The target is a protein from the Stenosarchaea group belonging to the Lrp/AsnC family of transcriptional regulators, and the sequence shown may be a single domain of it. Regulators of this family bind DNA, and many respond to amino acids.

Target sequence: MTVAYVLCVVSSGTEKETLDKLSQYDGVTDSFIVYGEYDIVLKIEVDSTDELRKFMTDVVRNIPAIERTTTLITI

The site combines helix, strand and loop. Lys16, Asp20, Ser23, Gln24, Glu51, Leu52 and Phe55 lie in helices, Thr29, Asp30, Ile44, Glu45 and Val46 in strands, and Tyr25, Asp26, Gly27, Val28 and Asp47 in loops. It therefore offers a greasy patch, several acidic groups and exposed loop backbone.

The binder is a nanobody, a single antibody domain that makes most of its contacts through three loops, CDR1 to CDR3. Its residues are numbered sequentially along the chain.

Starting binder sequence: EVQLVESGGGLVQAGGSLGLSCSASGLTFSDYSMGWYRQAPGKQREFVARIKRSGNIIYADTVKGRFTISRDNAKNTVYLQMNSLKPEDTAVYYCSSNFGFGPFYWGQGTLVTVSS

The predicted pose of the binder on its target:
């Protein structure tokens, strides 16, 4: 079990729609629209690094509103 | 093989109530987030409610305060209690399951018709 936080910058005006799409996944355990350099903060829980890779390739890549992400993996 | 089977759909008058259930097999139910989606004729499938494996619950704004999702892990079953039903709630309701960032699994759907 690995906990990571993914910080997202999204296209202006897409914050609610993007959060709604991301929150539907079981792997997203919490999500927030925030003020600052980033627009969305996700808490994710994965059993393996393969699941984190799957999030980046199968979820994030398929949401074009997401312009960039930064991932913080807890230890 | 994962199978999700919905039941409880039917015809109900506006203002009435209806309870849906979804039995799951072929999965370790307690590990999965379970949810309900709906699709009206000529419209895209839309999210209704989700109950995550943690017990955390999410509702679409259009159903908040009227619908209640719950789960019974001992019976491998997720429920949707629908109250104060409106004609615009008429749709085929689909049960869904998801684990991690894997695929969503879907049931065959159960029709709910709300008459005025």
């Amino acid at each position: 079990m690995t906990v990571a936080y993914v910080l997202c910058v999204v296209s202006s005006g897409t914050e609610k729609e993007t959060l709604d799409k991301l929150s539907q996944y079981d792997g997203v355990t919490d999500s927030f629209i925030v003020y600052g350099e980033y627009d969305i903060v996700l808490k994710i829980e994965v059993d393996s690094t393969d699941e984190l890779r799957k999030f980046m390739t199968d979820v994030v890549r398929n949401i074009p509103a997401i312009e960039r992400t930064t991932t913080l993996i807890t230890i | 093989e994962v199978q999700l089977v919905e039941s409880g759909g039917g015809l109900v008058q506006a203002g009435g109530s209806l309870g849906l259930s979804c039995s799951a097999s072929g999965l370790t139910f307690s590990d999965y987030s379970m949810g309900w989606y709906r699709q009206a004729p000529g419209k895209q499938r839309e999210f209704v409610a989700r109950i995550k494996r943690s017990g955390n619950i999410i509702y679409a704004d259009t159903v908040k305060g009227r619908f209640t999702i719950s789960r019974d892990n001992a019976k491998n079953t997720v429920y949707l209690q629908m109250n104060s039903l409106k004609p615009e709630d008429t749709a085929v309701y689909y049960c869904s399951s998801n684990f991690g960032f894997g695929p969503f699994y879907w049931g065959q759907g159960t029709l709910v018709t709300v008459s005025s």

The structures and the outcomes below are computed, not measured: they are plausible predictions from a structural model that no experiment has checked. Each design was compared with the parent, the best design up to that point.

## S33K/R50D/F101W

The first design changed one residue in each CDR loop, and it was predicted to bind much worse than the parent. In the parent, the binder's Ser33 hydrogen-bonded to the target's Asp26, Arg50 hydrogen-bonded to the backbone of Gln24 and lay against it, and Phe101 was buried among Tyr25, Gly27, Val28, Ile44, Val46, Phe55 and Val59. The variant had no reliable predicted placement, so its own contacts cannot be described. Tryptophan is bulkier than phenylalanine and may have fitted poorly in such a crowded spot, but the three replacements cannot be separated. The parent was kept.

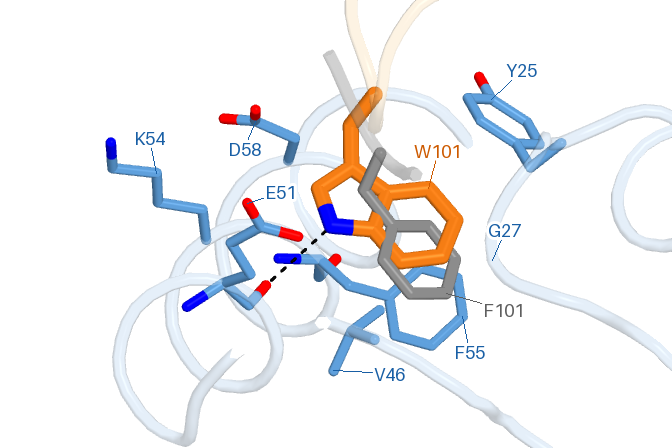
Close-up of F101W, with the old side chain in gray, the new one in orange and target residues Tyr25, Gly27, Val46, Glu51, Lys54, Phe55 and Asp58 in blue. Each close-up shows one of several predicted models, with close polar atoms joined by dashes; the text follows the consensus of the predictions, so the two can differ.

## N98G

This single replacement in CDR3 was expected to reduce affinity by a large margin. The side chain of Asn98 had hydrogen-bonded to the backbone of the target's Asp26. Glycine has no side chain to make that bond, which probably accounts for at least part of the loss. The model did not settle on a dependable position for the variant, and the parent was unchanged.

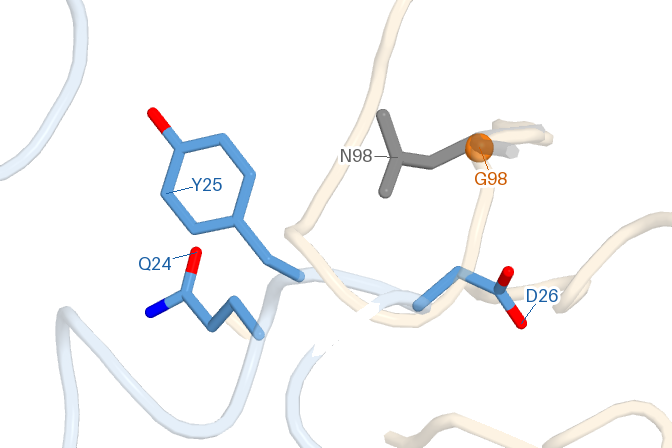
Close-up of N98G, laid onto the earlier design's pose, with target residues Gln24, Tyr25 and Asp26.

## F99V/F104Y

With two CDR3 aromatics replaced, the design was predicted to bind worse than the parent, a plain drop. Phe99 had made only light contact with the target's Asp26, Asp47 and Glu51, while Phe104 lay against Gln24 and Tyr25. Tyrosine keeps the aromatic ring and adds a polar hydroxyl; valine is simply smaller. Either change could be to blame, and without a trustworthy pose the contacts do not say which. The parent stayed in place.

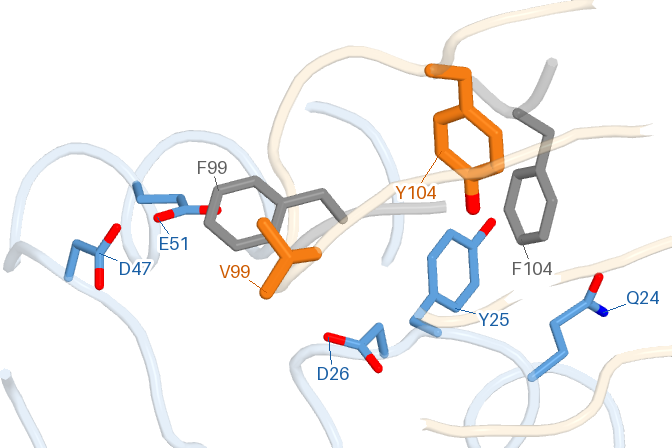
Close-up of F99V and F104Y, with target residues Gln24, Tyr25, Asp26, Asp47 and Glu51.

## F99M/G100S

This pair of neighboring CDR3 replacements was predicted to impair binding severely. Gly100 had paired backbone to backbone with the target's Asp26 and Gly27, and its backbone also hydrogen-bonded to Asp26. Phe99 had only grazed the surface. Serine adds a side chain where there had been none, possibly crowding this close backbone contact, though methionine at 99 may have contributed. The variant's pose was too uncertain to read, and the design was not carried forward.

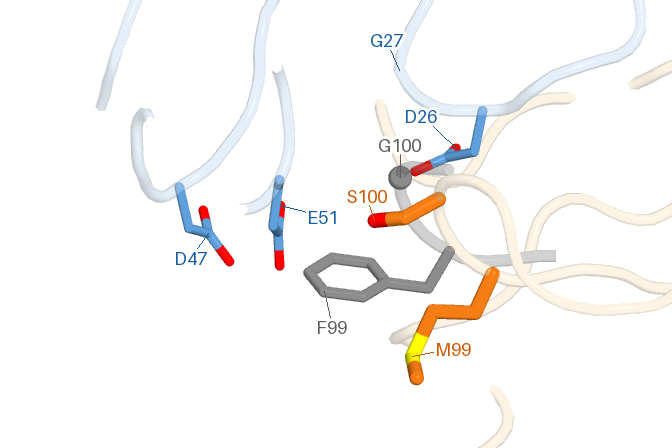
Close-up of F99M and G100S, with target residues Asp26, Gly27, Asp47 and Glu51.

## S33E/F104R

Placing an acid in CDR1 and a base in CDR3 gave a design expected to bind far more weakly than the parent. Ser33 had touched and hydrogen-bonded to the target's Asp26, and Phe104 had rested on Gln24 and Tyr25. A likely contributor is size at position 33, where glutamate, like the lysine tried earlier, is much longer than serine. The loss of the ring at 104 could matter just as much. No firm placement was predicted, and the parent remained.

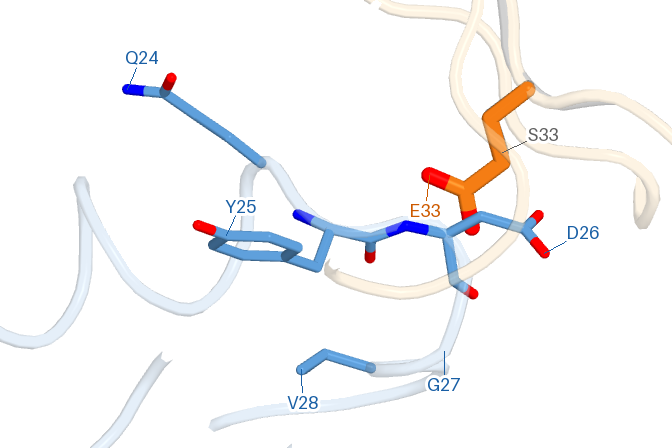
Close-up of S33E, laid onto the earlier design's pose, with target residues Gln24, Tyr25, Asp26, Gly27 and Val28.

## F104L

Here Phe104 was replaced on its own, and the design was predicted to bind much worse. The parent's phenylalanine lay against the target's Gln24 and Tyr25. Leucine is also greasy but has no aromatic ring, which suggests that hydrophobicity alone does not suffice at this position. The variant's new contacts could not be read with confidence. The parent was retained.

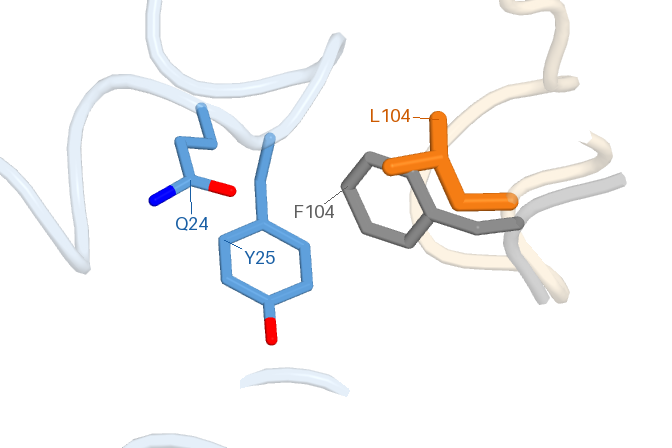
Close-up of F104L, with target residues Gln24 and Tyr25.

## F99Y/G102A/F104M

Three CDR3 replacements together were predicted to impair binding by a wide margin. Phe99 and Gly102 had been minor contacts, the first near the target's Asp26, Asp47 and Glu51, the second near Tyr25. Phe104 had the larger role, against Gln24 and Tyr25. Methionine, like leucine, lacks a ring, so its loss may again have counted, but the other two changes cannot be cleared. The model offered no secure pose, and the parent stood.

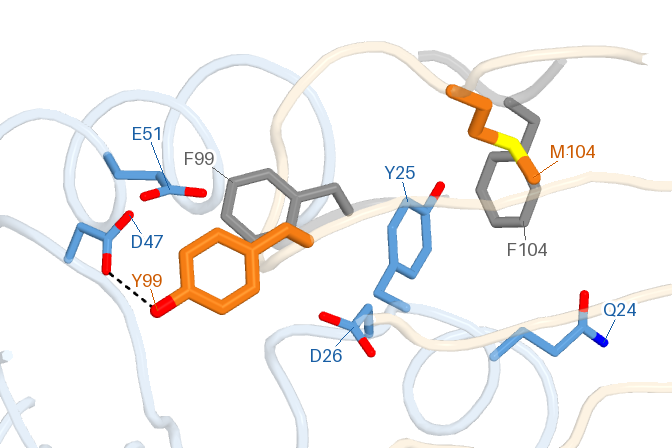
Close-up of F99Y and F104M, with target residues Gln24, Tyr25, Asp26, Asp47 and Glu51.

## R53A/F101R/G102L

This design, with one replacement in CDR2 and two in CDR3, was expected to have greatly reduced affinity. Arg53 had formed a salt bridge with the target's Asp26, Phe101 had filled the greasy patch, and Gly102 had lightly touched Tyr25. A charged arginine is poorly suited to the hydrophobic surroundings of Phe101, a probable cause, while alanine at 53 also gave up the salt bridge. The shares cannot be divided. The parent was kept, and the variant's position remained unclear.

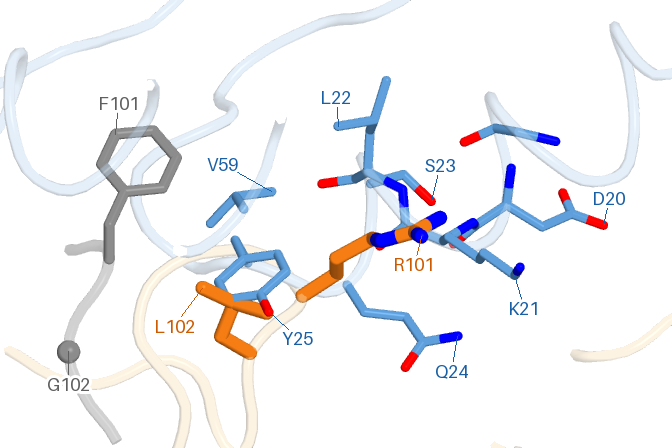
Close-up of F101R and G102L, laid onto the earlier design's pose, with target residues Thr18, Asp20, Lys21, Leu22, Ser23, Gln24, Tyr25 and Val59.

## I58E/F99R

Replacing Ile58 in CDR2 and Phe99 in CDR3 gave a design predicted to bind better than the parent. Phe99 had only skimmed the target's surface; Arg99 formed a salt bridge with Asp47. Position 58 made light contact with Ser23 before and after. The backbone of Phe101 gained a hydrogen bond to Glu51, whereas Tyr37 and Arg50 lost theirs to Gln24. The attraction between arginine and an acidic residue probably helped, although I58E was never tested apart from it. Both replacements were carried into the new parent.

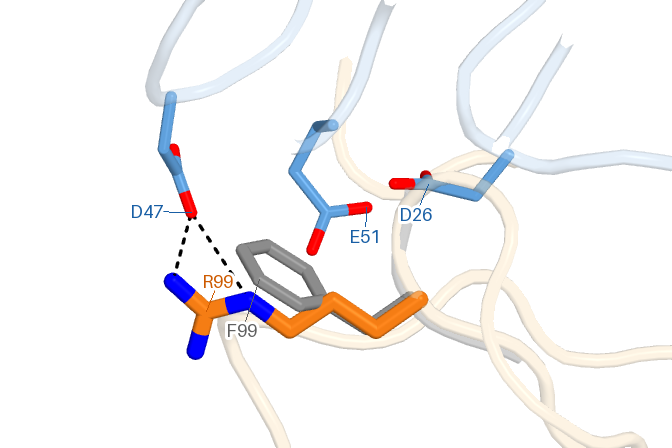
Close-up of F99R, with target residues Asp26, Asp47 and Glu51.

## R50H

This lone CDR2 replacement was predicted to improve binding, a plain gain. In the parent, Arg50 lay against the target's Gln24, and His50 did the same. Around it, Tyr37 regained a hydrogen bond to Gln24 and also packed against it, as did Phe47. Histidine is smaller than arginine, which may have let these neighbors share Gln24. The design became the parent, now carrying His50, Glu58 and Arg99.

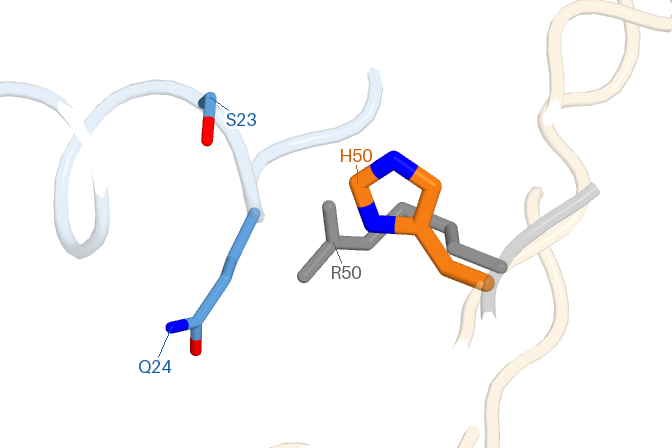
Close-up of R50H, with target residues Ser23 and Gln24.

## K52H/E58G/G102K

Two CDR2 replacements and one in CDR3 were together expected to enhance affinity. Lys52 had hydrogen-bonded to the backbone of the target's Ser23, Tyr25 and Val28; His52 instead bonded to the backbone of Asp26 and lay against Asp26 and Thr29. Glu58 gave up a hydrogen bond to Ser23, and Gly58 made no lasting contact. Lys102, where glycine had touched only lightly, formed salt bridges with Asp47 and Glu51. Asn56 also gained a hydrogen bond to the backbone of Thr29, though the binder's Asp61 now sat near the like-charged Asp20. Opposite charge at position 102 is a reasonable explanation, but not an isolated one. All three replacements entered the parent.

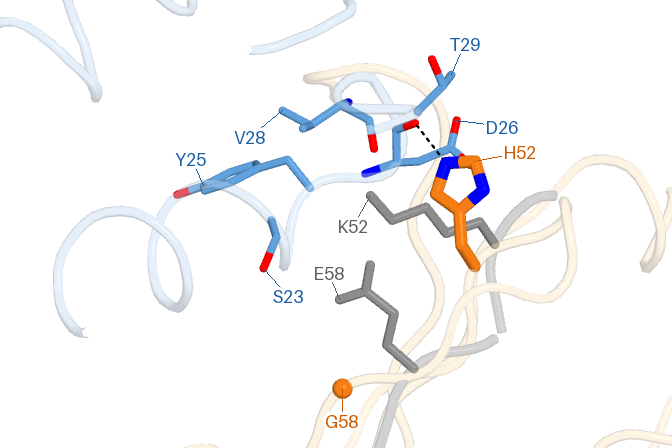
Close-up of K52H and E58G, with target residues Ser23, Tyr25, Asp26, Val28 and Thr29.

## N98D/R99W

This CDR3 pair was predicted to bind much worse than the parent. Asn98 had hydrogen-bonded to the backbone of the target's Asp26, and Arg99 had formed a salt bridge with Asp47. Tryptophan cannot replace that charge pairing, and aspartate brings a negative charge close to Asp26; either could have hurt. The prediction gave no settled pose, and the parent was unchanged.

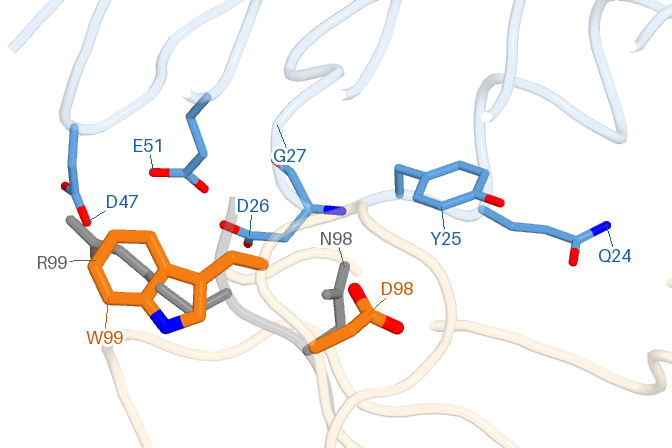
Close-up of N98D and R99W, laid onto the earlier design's pose, with target residues Gln24, Tyr25, Asp26, Gly27, Asp47 and Glu51.

## R53Y/R99W/F104L

Here two arginines and a phenylalanine were replaced, and binding was predicted to be heavily impaired. Arg53 and Arg99 had formed salt bridges with the target's Asp26 and Asp47, and Phe104 had rested on Tyr25. Neither tyrosine nor tryptophan carries a positive charge, so losing both charge pairs is a likely part of the cause, alongside the leucine already seen to fare badly alone. No dependable placement emerged. The parent held.

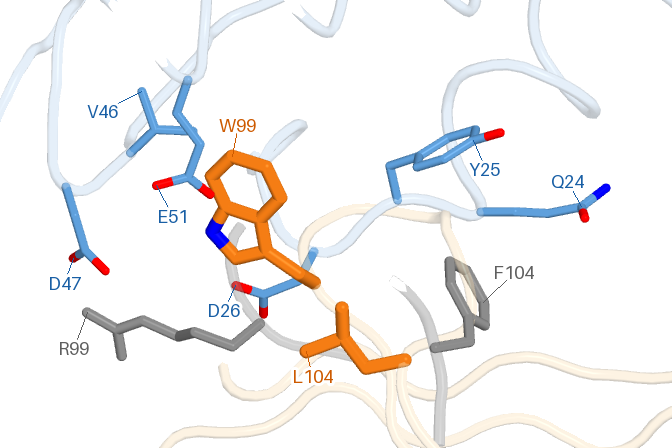
Close-up of R99W and F104L, laid onto the earlier design's pose, with target residues Gln24, Tyr25, Asp26, Val46, Asp47 and Glu51.

## G100A/F101Y

These adjacent CDR3 replacements were expected to reduce affinity sharply. Gly100 bonded through its backbone to the target's Asp26 and Gly27. Phe101 was surrounded by Tyr25, Gly27, Val28, Ile44, Val46, Glu51, Leu52 and Phe55. Tyrosine adds a polar hydroxyl to a largely greasy setting, which may have been costly, but even alanine's small side chain could have disturbed the tight contact at 100. The variant could not be placed reliably, and the parent stayed.

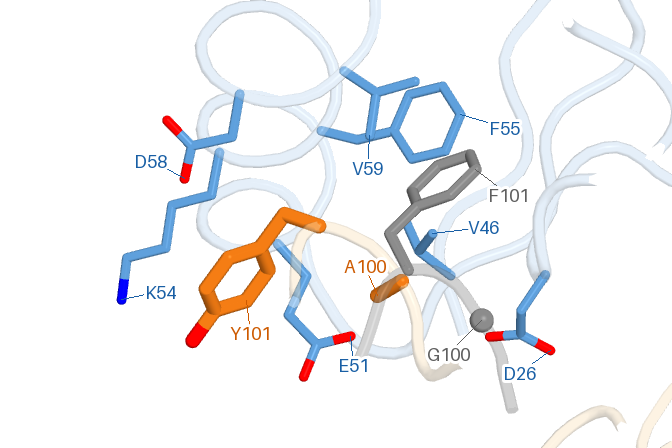
Close-up of G100A and F101Y, with target residues Asp26, Val46, Glu51, Lys54, Phe55, Asp58 and Val59.

## D31S/Y32F/R53K

Two CDR1 replacements and one in CDR2 produced a design predicted to bind far worse. Asp31 and Tyr32 had made only slight contact with the target's Asp26, while Arg53 had formed a salt bridge with it. Lysine keeps the positive charge, so loss of charge at 53 is not the answer. The contacts do not explain the size of the drop, and no clear pose was available to help. The parent was retained.

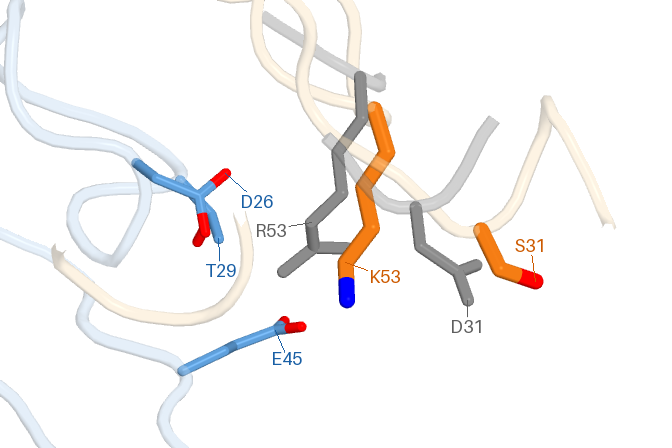
Close-up of D31S and R53K, with target residues Asp26, Thr29 and Glu45.

## F101Y/F104S

With both CDR3 phenylalanines replaced, affinity was expected to fall steeply. Phe101 had occupied the greasy patch, and Phe104 had lain against the target's Tyr25. Serine is small, polar and without a ring, so it probably could not stand in for phenylalanine at 104, while tyrosine at 101 again accompanied a large loss. The two effects remain entangled, and the new contacts are unknown. The parent did not change.

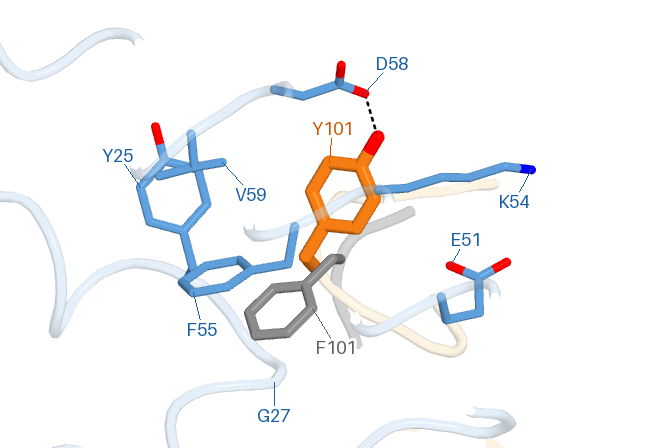
Close-up of F101Y, with target residues Tyr25, Gly27, Glu51, Lys54, Phe55, Asp58 and Val59.

## H52K/K102G

This design returned two positions to their starting residues, leaving Gly58 in place, and was predicted to bind worse than the parent. Lys52 recovered its hydrogen bonds to the backbone of the target's Ser23, Tyr25 and Val28, but the contacts of His52 with Asp26 and Thr29 were gone. Gly102 only brushed Glu51, without the salt bridges to Asp47 and Glu51. Asn56 lost its bond to Thr29, and Gly100 its backbone pairing with Asp26. Losing the positive charge at 102 is the simplest explanation, though histidine's share is unresolved. The parent was kept.

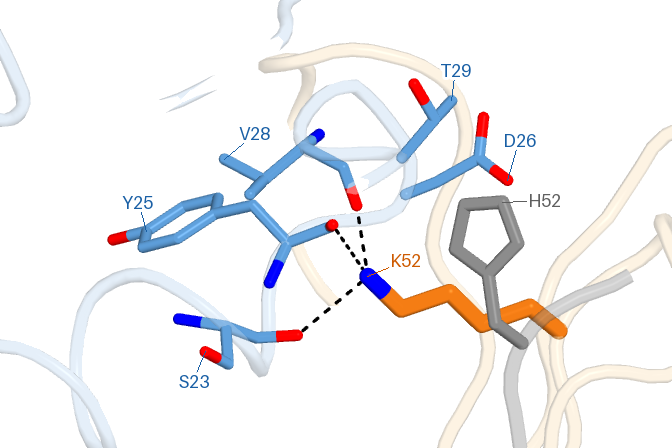
Close-up of H52K, with target residues Ser23, Tyr25, Asp26, Val28 and Thr29.

## The resulting design

The best design overall was therefore the one made by K52H/E58G/G102K. Relative to the start it carried R50H, K52H, I58G, F99R and G102K, and it was predicted to bind much better. Confidence in its modeled interface is moderate.

Final binder sequence: EVQLVESGGGLVQAGGSLGLSCSASGLTFSDYSMGWYRQAPGKQREFVAHIHRSGNIGYADTVKGRFTISRDNAKNTVYLQMNSLKPEDTAVYYCSSNRGFKPFYWGQGTLVTVSS

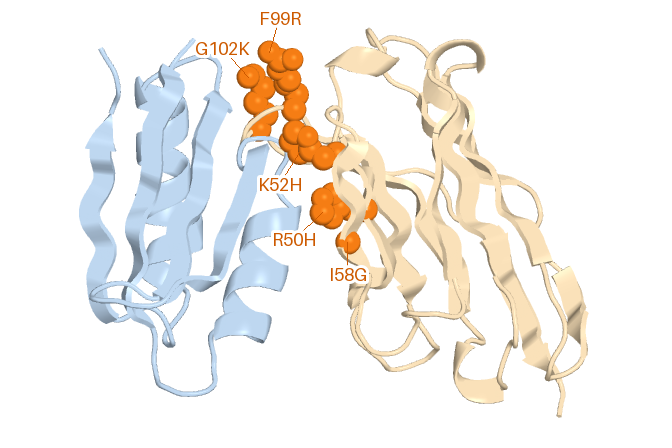
The whole final complex, with the target in pale blue, the binder in pale orange and the side chains that differ from the start as orange spheres.

## What this target wants from a binder

The predictions favor a phenylalanine at binder position 101, set into the patch formed by Tyr25, Val28, Ile44, Val46, Leu52 and Phe55. Tryptophan, tyrosine and arginine there all accompanied large losses, though always alongside other changes. Position 104 also favors phenylalanine, against Tyr25: leucine failed on its own in the predictions, and no other substitute came with a gain.

Around Asp26, the predictions favor keeping what was there. Asn98 is best supported, since glycine alone was predicted to be costly. Gly100, Ser33 and Arg53 look worth preserving, but their replacements were tested only in combinations. Bulk at 100 or 33 is best avoided, and at 53 even lysine came with a large loss.

The acidic pair Asp47 and Glu51 appears to welcome positive charge, from arginine at 99 and lysine at 102. Uncharged side chains at 99 brought no gain in any combination tried. At position 50, histidine beside Gln24 was favored over arginine in a direct comparison. Histidine at 52 looks useful but was never separated from the change at 102, and the predictions leave the best residue at 58 open.